# Designing a minibinder against MraZ

The target is MraZ, a transcriptional regulator from an Alphaproteobacteria bacterium.

Target sequence: MALFTSTHLNRLDKKGRVSVPALWRLGLAKNSFNGIVVLPSYRARAIEGCGYDRLERLNELLQTPGAMSDTARGHAEAMMAKVETLQFDTEGRVVLPRSLSEYAGIAGEALFVGLGPIFEIWEPGGHGRHYSSAEERARTDQPSLRDIGLMGPKT

The binder is an 88-residue minibinder with this starting sequence: MTKREKKLAKLESEIGITFFGLLIKEVGEEKLAKKSLSEVKKLFYEFVKKEKDFLKEKTKEVAKELGYTDEEVDIVMKSLLEKLKAAI

Folding the sequences together gives this model.
């Protein structure tokens, strides 16, 4: 599992390309897909992201009888339907699809927020407003890539 | 510590964390969580040692963006391996 840490502010270019943090790309170097996996967050106006290895894990769980509750399976299927893979170019940038940047309100700058096994991509002002809003923080009943790791054995 | 020593120590710490993430992927989170600290230290050293050339090459590619030369990466990789071995 890649470890996404720290917060990074990066600019988008005119083509919608944005650099993914360098150490995050190093942590992804052994994945079969040279890029990131993203989807629109169900919990905020932001983008959730992870490495391809986490998408592979999600697929394994979906194909394993009894690995998931009905709720978790429904969330996994919803996420699988919305994920996009974004390949790194030779300079470590990805093109953010216009639909995702518009969903998150990202125009000139993107804030990459590491959360351990996953990361988020935000419009910088939206990140600040979200963490001050109790109502948005309370939407934990929605699917997230972070939930994939919560189904493992205890201890 | 000199400014250069602090610069190299920063890279060493950052790549150490990143390489541990790669170890977790290699071994599997569940299997690794069942091991003792001593076993984990040994696995980490053996992983970095086994993958040394690959990890060094990939580190050089990204470390240029962070302002490190290839020679500085070589120094840091050697230092990291020595510290991991000593920690066993």
């Amino acid at each position: 599992m890649a470890l996404f840490t720290s917060t990074h502010l990066n600019r988008l270019d005119k083509k919608g390309r944005v650099s993914v943090p360098a150490l995050w790309r190093l942590g992804l170097a052994k994945n079969s897909f040279n890029g990131i996996v993203v989807l629109p967050s169900y919990r905020a106006r932001a983008i959730e992201g992870c490495g391809y290895d986490r998408l592979e894990r999600l697929n394994e769980l979906l194909q394993t009888p009894g690995a998931m509750s009905d709720t978790a399976r429904g969330h996994a299927e919803a996420m699988m339907a919305k994920v996009e893979t974004l390949q790194f170019d030779t300079e470590g940038r990805v093109v953010l699809p216009r639909s995702l940047s518009e969903y998150a309100g990202i125009a000139g700058e993107a804030l990459f927020v590491g959360l351990g096994p996953i990361f988020e991509i935000w419009e910088p002002g939206g990140h600040g407003r979200h963490y001050s809003s109790a109502e948005e923080r309370a939407r934990t009943d929605q699917p997230s890539l972070r939930d994939i790791g919560l189904m493992g054995p205890k201890t | 510590m000199t400014k250069r020593e602090k610069k190299l120590a920063k890279l060493e710490s950052e790549i150490g964390i990143t390489f541990f993430g790669l170890l977790i992927k290699e071994v599997g989170e569940e299997k690794l969580a069942k091991k003792s600290l001593s076993e984990v230290k040994k696995l980490f050293y053996e992983f970095v040692k086994k993958e040394k050339d690959f990890l060094k090459e990939k580190t050089k590619e990204v470390a240029k963006e962070l302002g490190y030369t290839d020679e500085e990466v070589d120094i840091v990789m050697k230092s990291l391996l020595e510290k991991l071995k000593a920690a066993i």

The site centres on a helical stretch of MraZ that includes A22, L23, R25, L26, G27 and A29, followed by K30 in a loop. The binder faces it with helices 1 and 3. All structures and binding effects here are computed, and none has been tested experimentally. Each candidate adds one mutation to the working design, the best so far, and is compared with it.

## Helix 1 and the target helix

Q: Binder F19 rests against target L26. After F to H at position 19, how well does this binder bind?

A: Far less well, by prediction, so F19 stays. The candidate cannot be placed reliably on MraZ, which leaves its contacts unknown. Histidine is smaller and more polar than phenylalanine, and probably makes a poor partner for leucine.

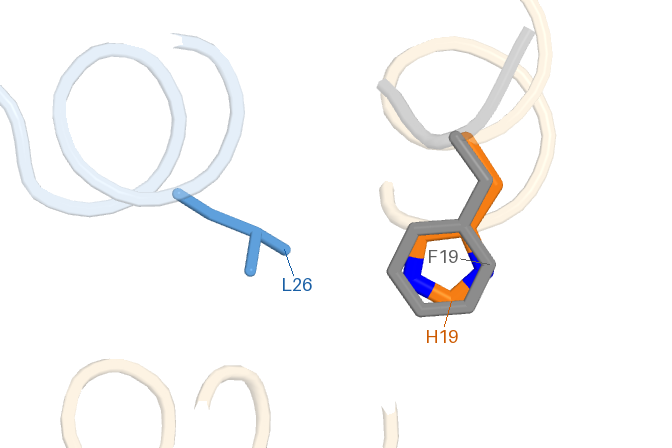
F to H at binder position 19 near target L26, with the old side chain gray, the new one orange and the target blue. Only one of the repeated predictions is pictured each time, with dashes for its possible hydrogen bonds; the description keeps to bonds found in a majority of the models.

Q: Binder E14 lies against target L23. How would you describe the impact of E to A at position 14 on binding?

A: The predicted impact is negligible, and E14 is kept. Alanine still touches target L23, suggesting that this contact needs neither glutamate's length nor its charge.

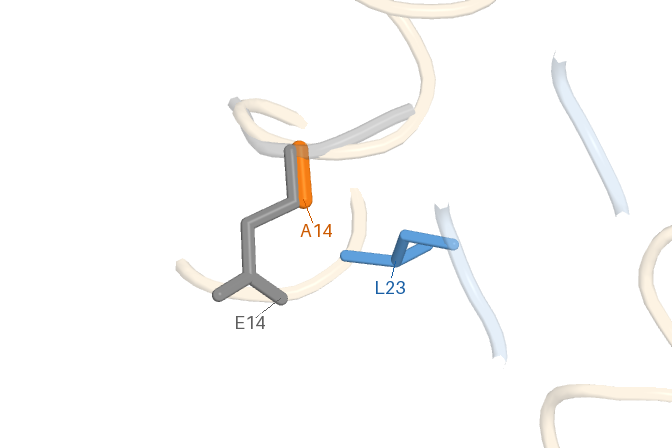
E to A at binder position 14, with target L23.

Q: Binder G21 only grazes target M1 and L3. Does G to Y at position 21 compromise binding?

A: No, it strengthens predicted binding, and Y21 joins the working design. The tyrosine packs against target M1, L3 and G27. Its ring probably fills space that glycine, with no side chain, leaves empty.

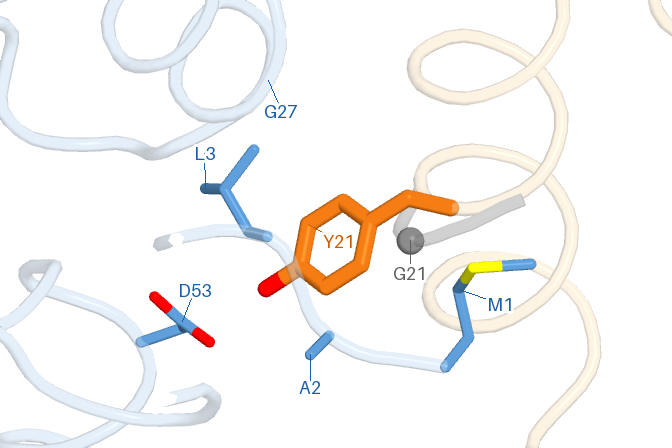
G to Y at binder position 21, with target M1, A2, L3, G27 and D53.

Q: Binder T18 contacts target L26. Should T to V at position 18 be considered a downgrade from the working design?

A: No, it is a large predicted upgrade, and V18 is carried forward. Valine contacts target L3 as well as L26. It has nearly threonine's shape, with a methyl in place of the hydroxyl, which likely suits these nonpolar neighbours better.

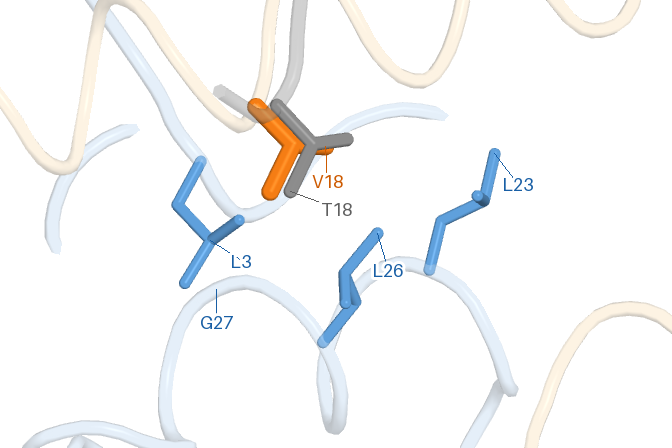
T to V at binder position 18, with target L3, L23, L26 and G27.

Q: Binder L22 sits against target G27. After L to I at position 22, how well does the candidate bind?

A: It is expected to bind about as well as before, so L22 remains. Isoleucine touches target G27 and K30, and its similar size and hydrophobicity probably let it do the same job.

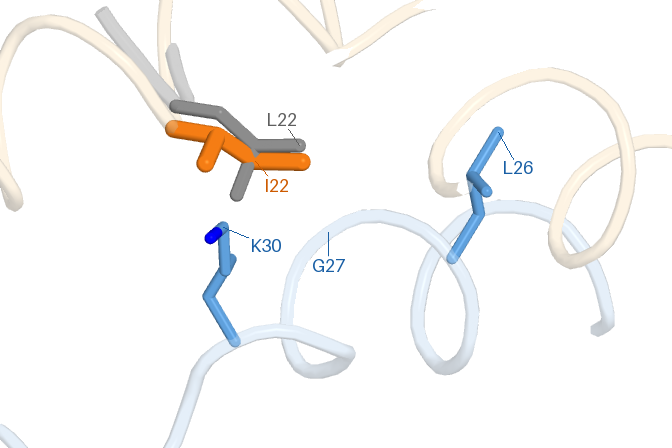
L to I at binder position 22, with target L26, G27 and K30.

## The charged rim of the site

Q: Binder E65, on helix 3, touches target A22 and forms a salt bridge with target R25. What impact does E to K at position 65 have?

A: A negative one, the prediction says, and E65 stays. Lysine instead contacts target E91 and forms a salt bridge there. The new pairing apparently does not make up for the lost contacts.

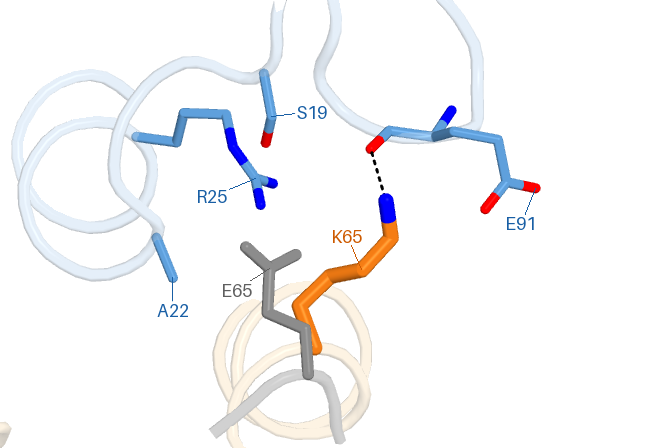
E to K at binder position 65, with target S19, A22, R25 and E91.

Q: Binder E51, also on helix 3, makes a salt bridge with target K30. Does E to K at position 51 compromise binding?

A: Yes, predicted binding suffers badly, so E51 is retained. The new lysine lies close to target K30, probably turning attraction into repulsion. Binder E26 gains a salt bridge with that same target lysine, but this does not rescue the candidate.

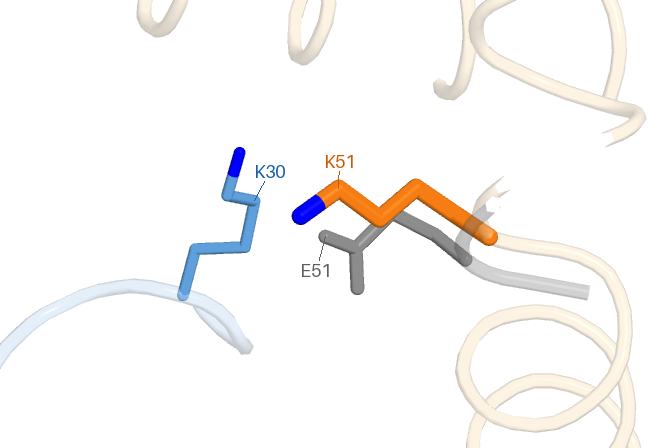
E to K at binder position 51, with target K30.

Q: Binder E65 pairs with target R25 and leans on target A22. Is E to L at position 65 a downgrade?

A: Yes, a large computed downgrade, and the mutation is dropped. Leucine only brushes target R25 and E91. The likely cost comes from losing the salt bridge and leaving a greasy side chain among charged ones.

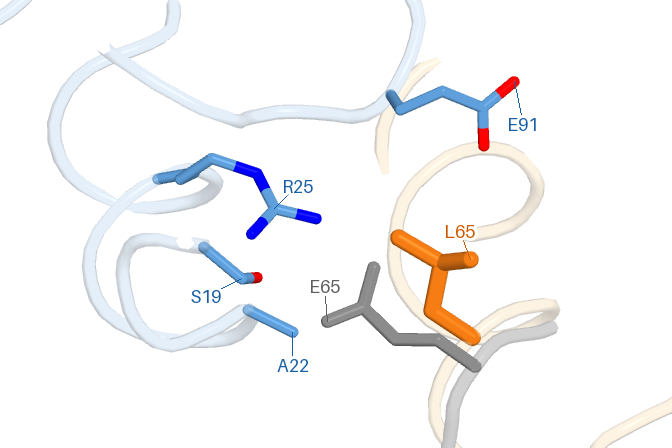
E to L at binder position 65, with target S19, A22, R25 and E91.

Q: Binder E26, on helix 1, makes only marginal contact with target K30. After E to D at position 26, how well does the binder bind?

A: About as well as before in the model, and E26 stays. The shorter aspartate keeps no consistent contact with MraZ, but there seems to be little to lose here in the present working design.

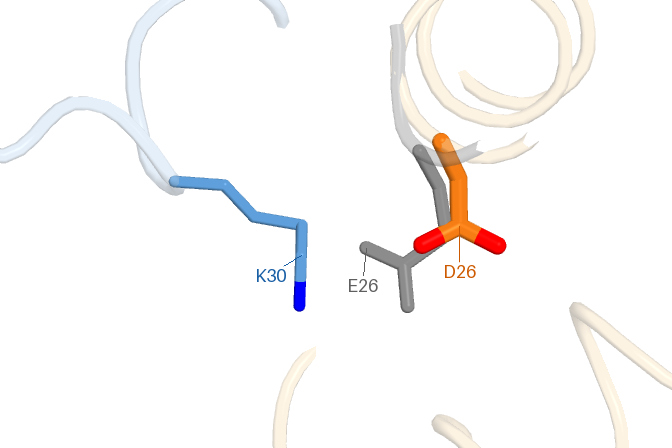
E to D at binder position 26, with target K30.

Q: Binder K25, on helix 1, lies against target D53 and forms a salt bridge with it. How would you describe the impact of K to G at position 25?

A: The predicted impact is positive, and G25 enters the working design. Glycine just skims target M1, but binder Y21 gains a backbone-to-backbone hydrogen bond with that residue, and binder E26 gains a salt bridge with target K30. Removing the long side chain may let its neighbours settle into contacts worth more than the lost one.

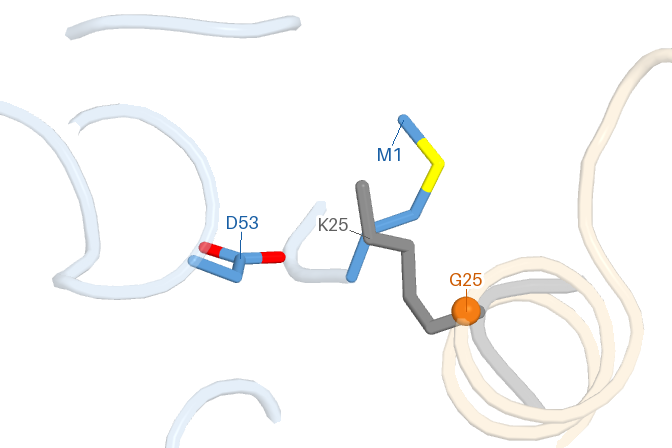
K to G at binder position 25, with target M1 and D53.

## The shared face of helices 1 and 3

Q: In the working design, binder V18 rests on target L26. Does V to M at position 18 compromise binding?

A: Yes, modelled binding is much weaker, so V18 is kept. Methionine touches both L3 and L26 of the target, so the contacts alone do not explain the loss. A long, flexible side chain may fit this space less well than compact valine.

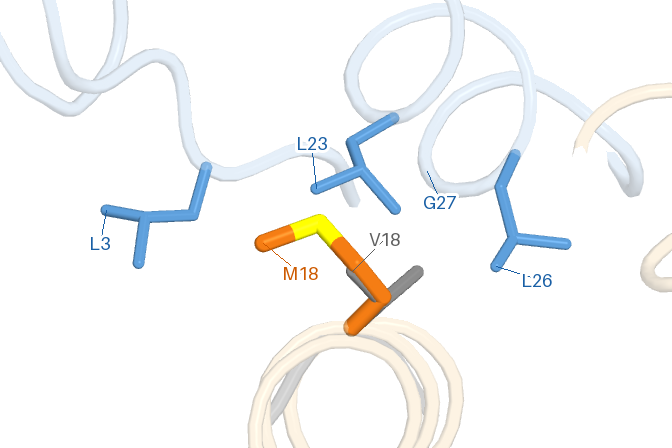
V to M at binder position 18, with target L3, L23, L26 and G27.

Q: Binder E65 still contacts target A22 and bridges to target R25. Should E to R at position 65 count as a downgrade?

A: Yes, a predicted downgrade, and E65 remains. Arginine makes only glancing contact with target S19, A22 and R25. Lysine, leucine and arginine all give up the salt bridge to target R25, which suggests that the negative charge matters here.

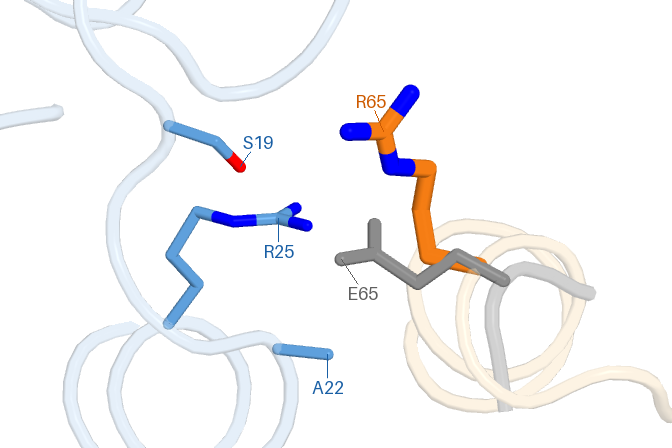
E to R at binder position 65, with target S19, A22 and R25.

Q: Binder V62, on helix 3, nestles against target A22 and L26. After V to D at position 62, how well does the candidate bind?

A: It is expected to bind far less well, so V62 stays. Aspartate still touches target A22, forms a salt bridge with target R25 and hydrogen-bonds to the backbone of target L26. However, the packing against that leucine disappears, as does the bridge from binder E26 to target K30. Placing a charge in a nonpolar patch probably costs more than the new bonds repay.

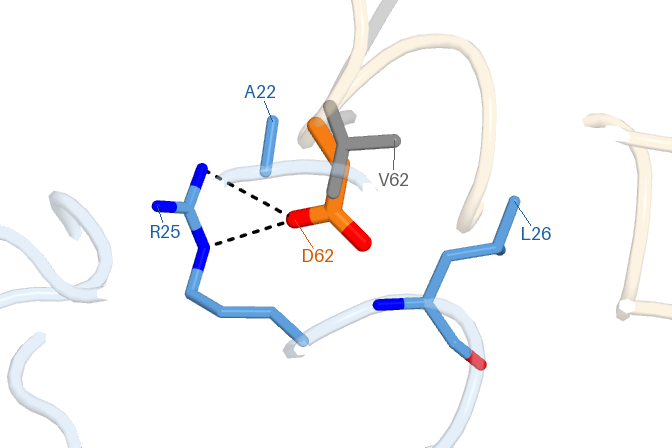
V to D at binder position 62, with target A22, R25 and L26.

Q: Binder L22 now touches target G27 and K30. What impact does L to Y at position 22 have on binding?

A: A negligible one, as computed, and L22 is retained. Tyrosine keeps both contacts and adds a hydrogen bond to the backbone of target L26. Meanwhile, binder I15 and F19 lose their packing against that leucine, and binder F54 loses its packing against target A29. The gain and losses plausibly cancel.

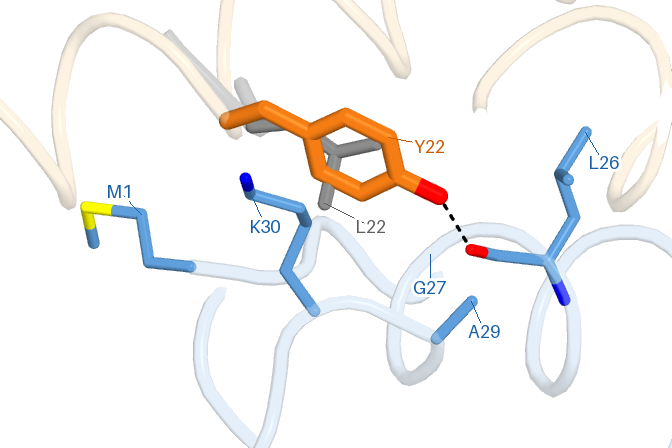
L to Y at binder position 22, with target M1, L26, G27, A29 and K30.

Q: Binder F54, on helix 3, lies across target A29 and K30. Does F to H at position 54 compromise binding?

A: Yes, predicted binding falls sharply, and F54 stays. Histidine hardly reaches either target residue. The larger, nonpolar phenyl ring probably covers the alanine and the lysine's hydrocarbon stem better.

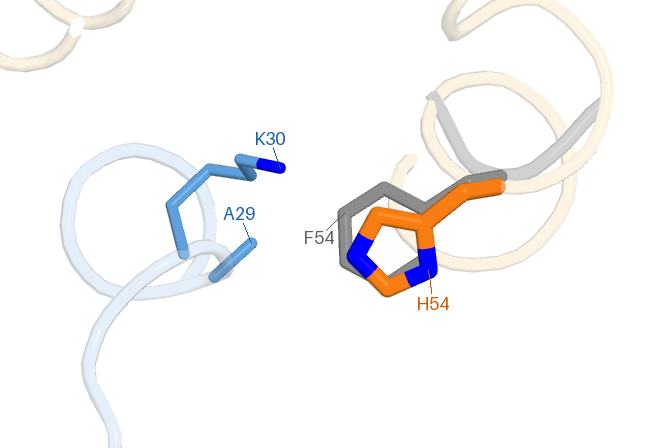
F to H at binder position 54, with target A29 and K30.

## The whole interface

The best design carries three mutations, all on helix 1: T to V at position 18, G to Y at position 21 and K to G at position 25. It is predicted to bind far better than the starting design, and its interface is modelled with confidence.

Final sequence: MTKREKKLAKLESEIGIVFFYLLIGEVGEEKLAKKSLSEVKKLFYEFVKKEKDFLKEKTKEVAKELGYTDEEVDIVMKSLLEKLKAAI

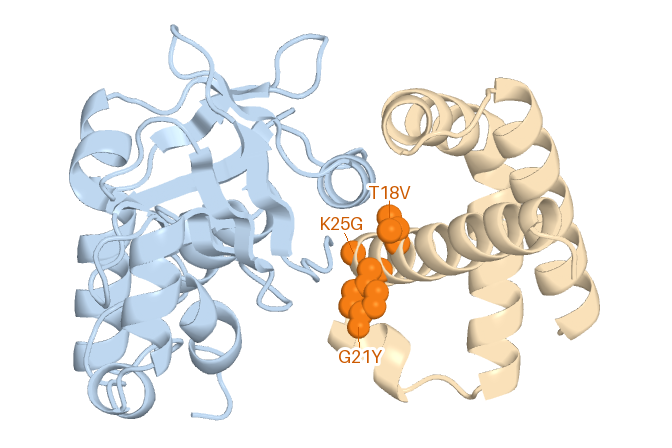
The final complex, with MraZ pale blue, the binder pale orange and the side chains that differ from the start as orange spheres.

Q: What does this target want from a binder?

A: The predictions favor a hydrophobic cluster around target L26, supplied by binder I15, V18, F19 and V62. Compact valine suits position 18 better than threonine or methionine. Aromatic rings extend the contact, with binder Y21 against target M1 and L3, and binder F54 against target A29 and K30. At the rim, glutamates are favored at binder positions 51 and 65, paired with target K30 and R25 respectively, and glycine is favored over lysine at binder position 25. Binder positions 14, 22 and 26 tolerate the replacements tried.

The predictions argue against histidine at binder positions 19 and 54, a long side chain at 18, an acid at 62, and giving up the negative charge at 51 or 65. They also discourage trading hydrophobic packing around target L26 for an extra salt bridge or hydrogen bond.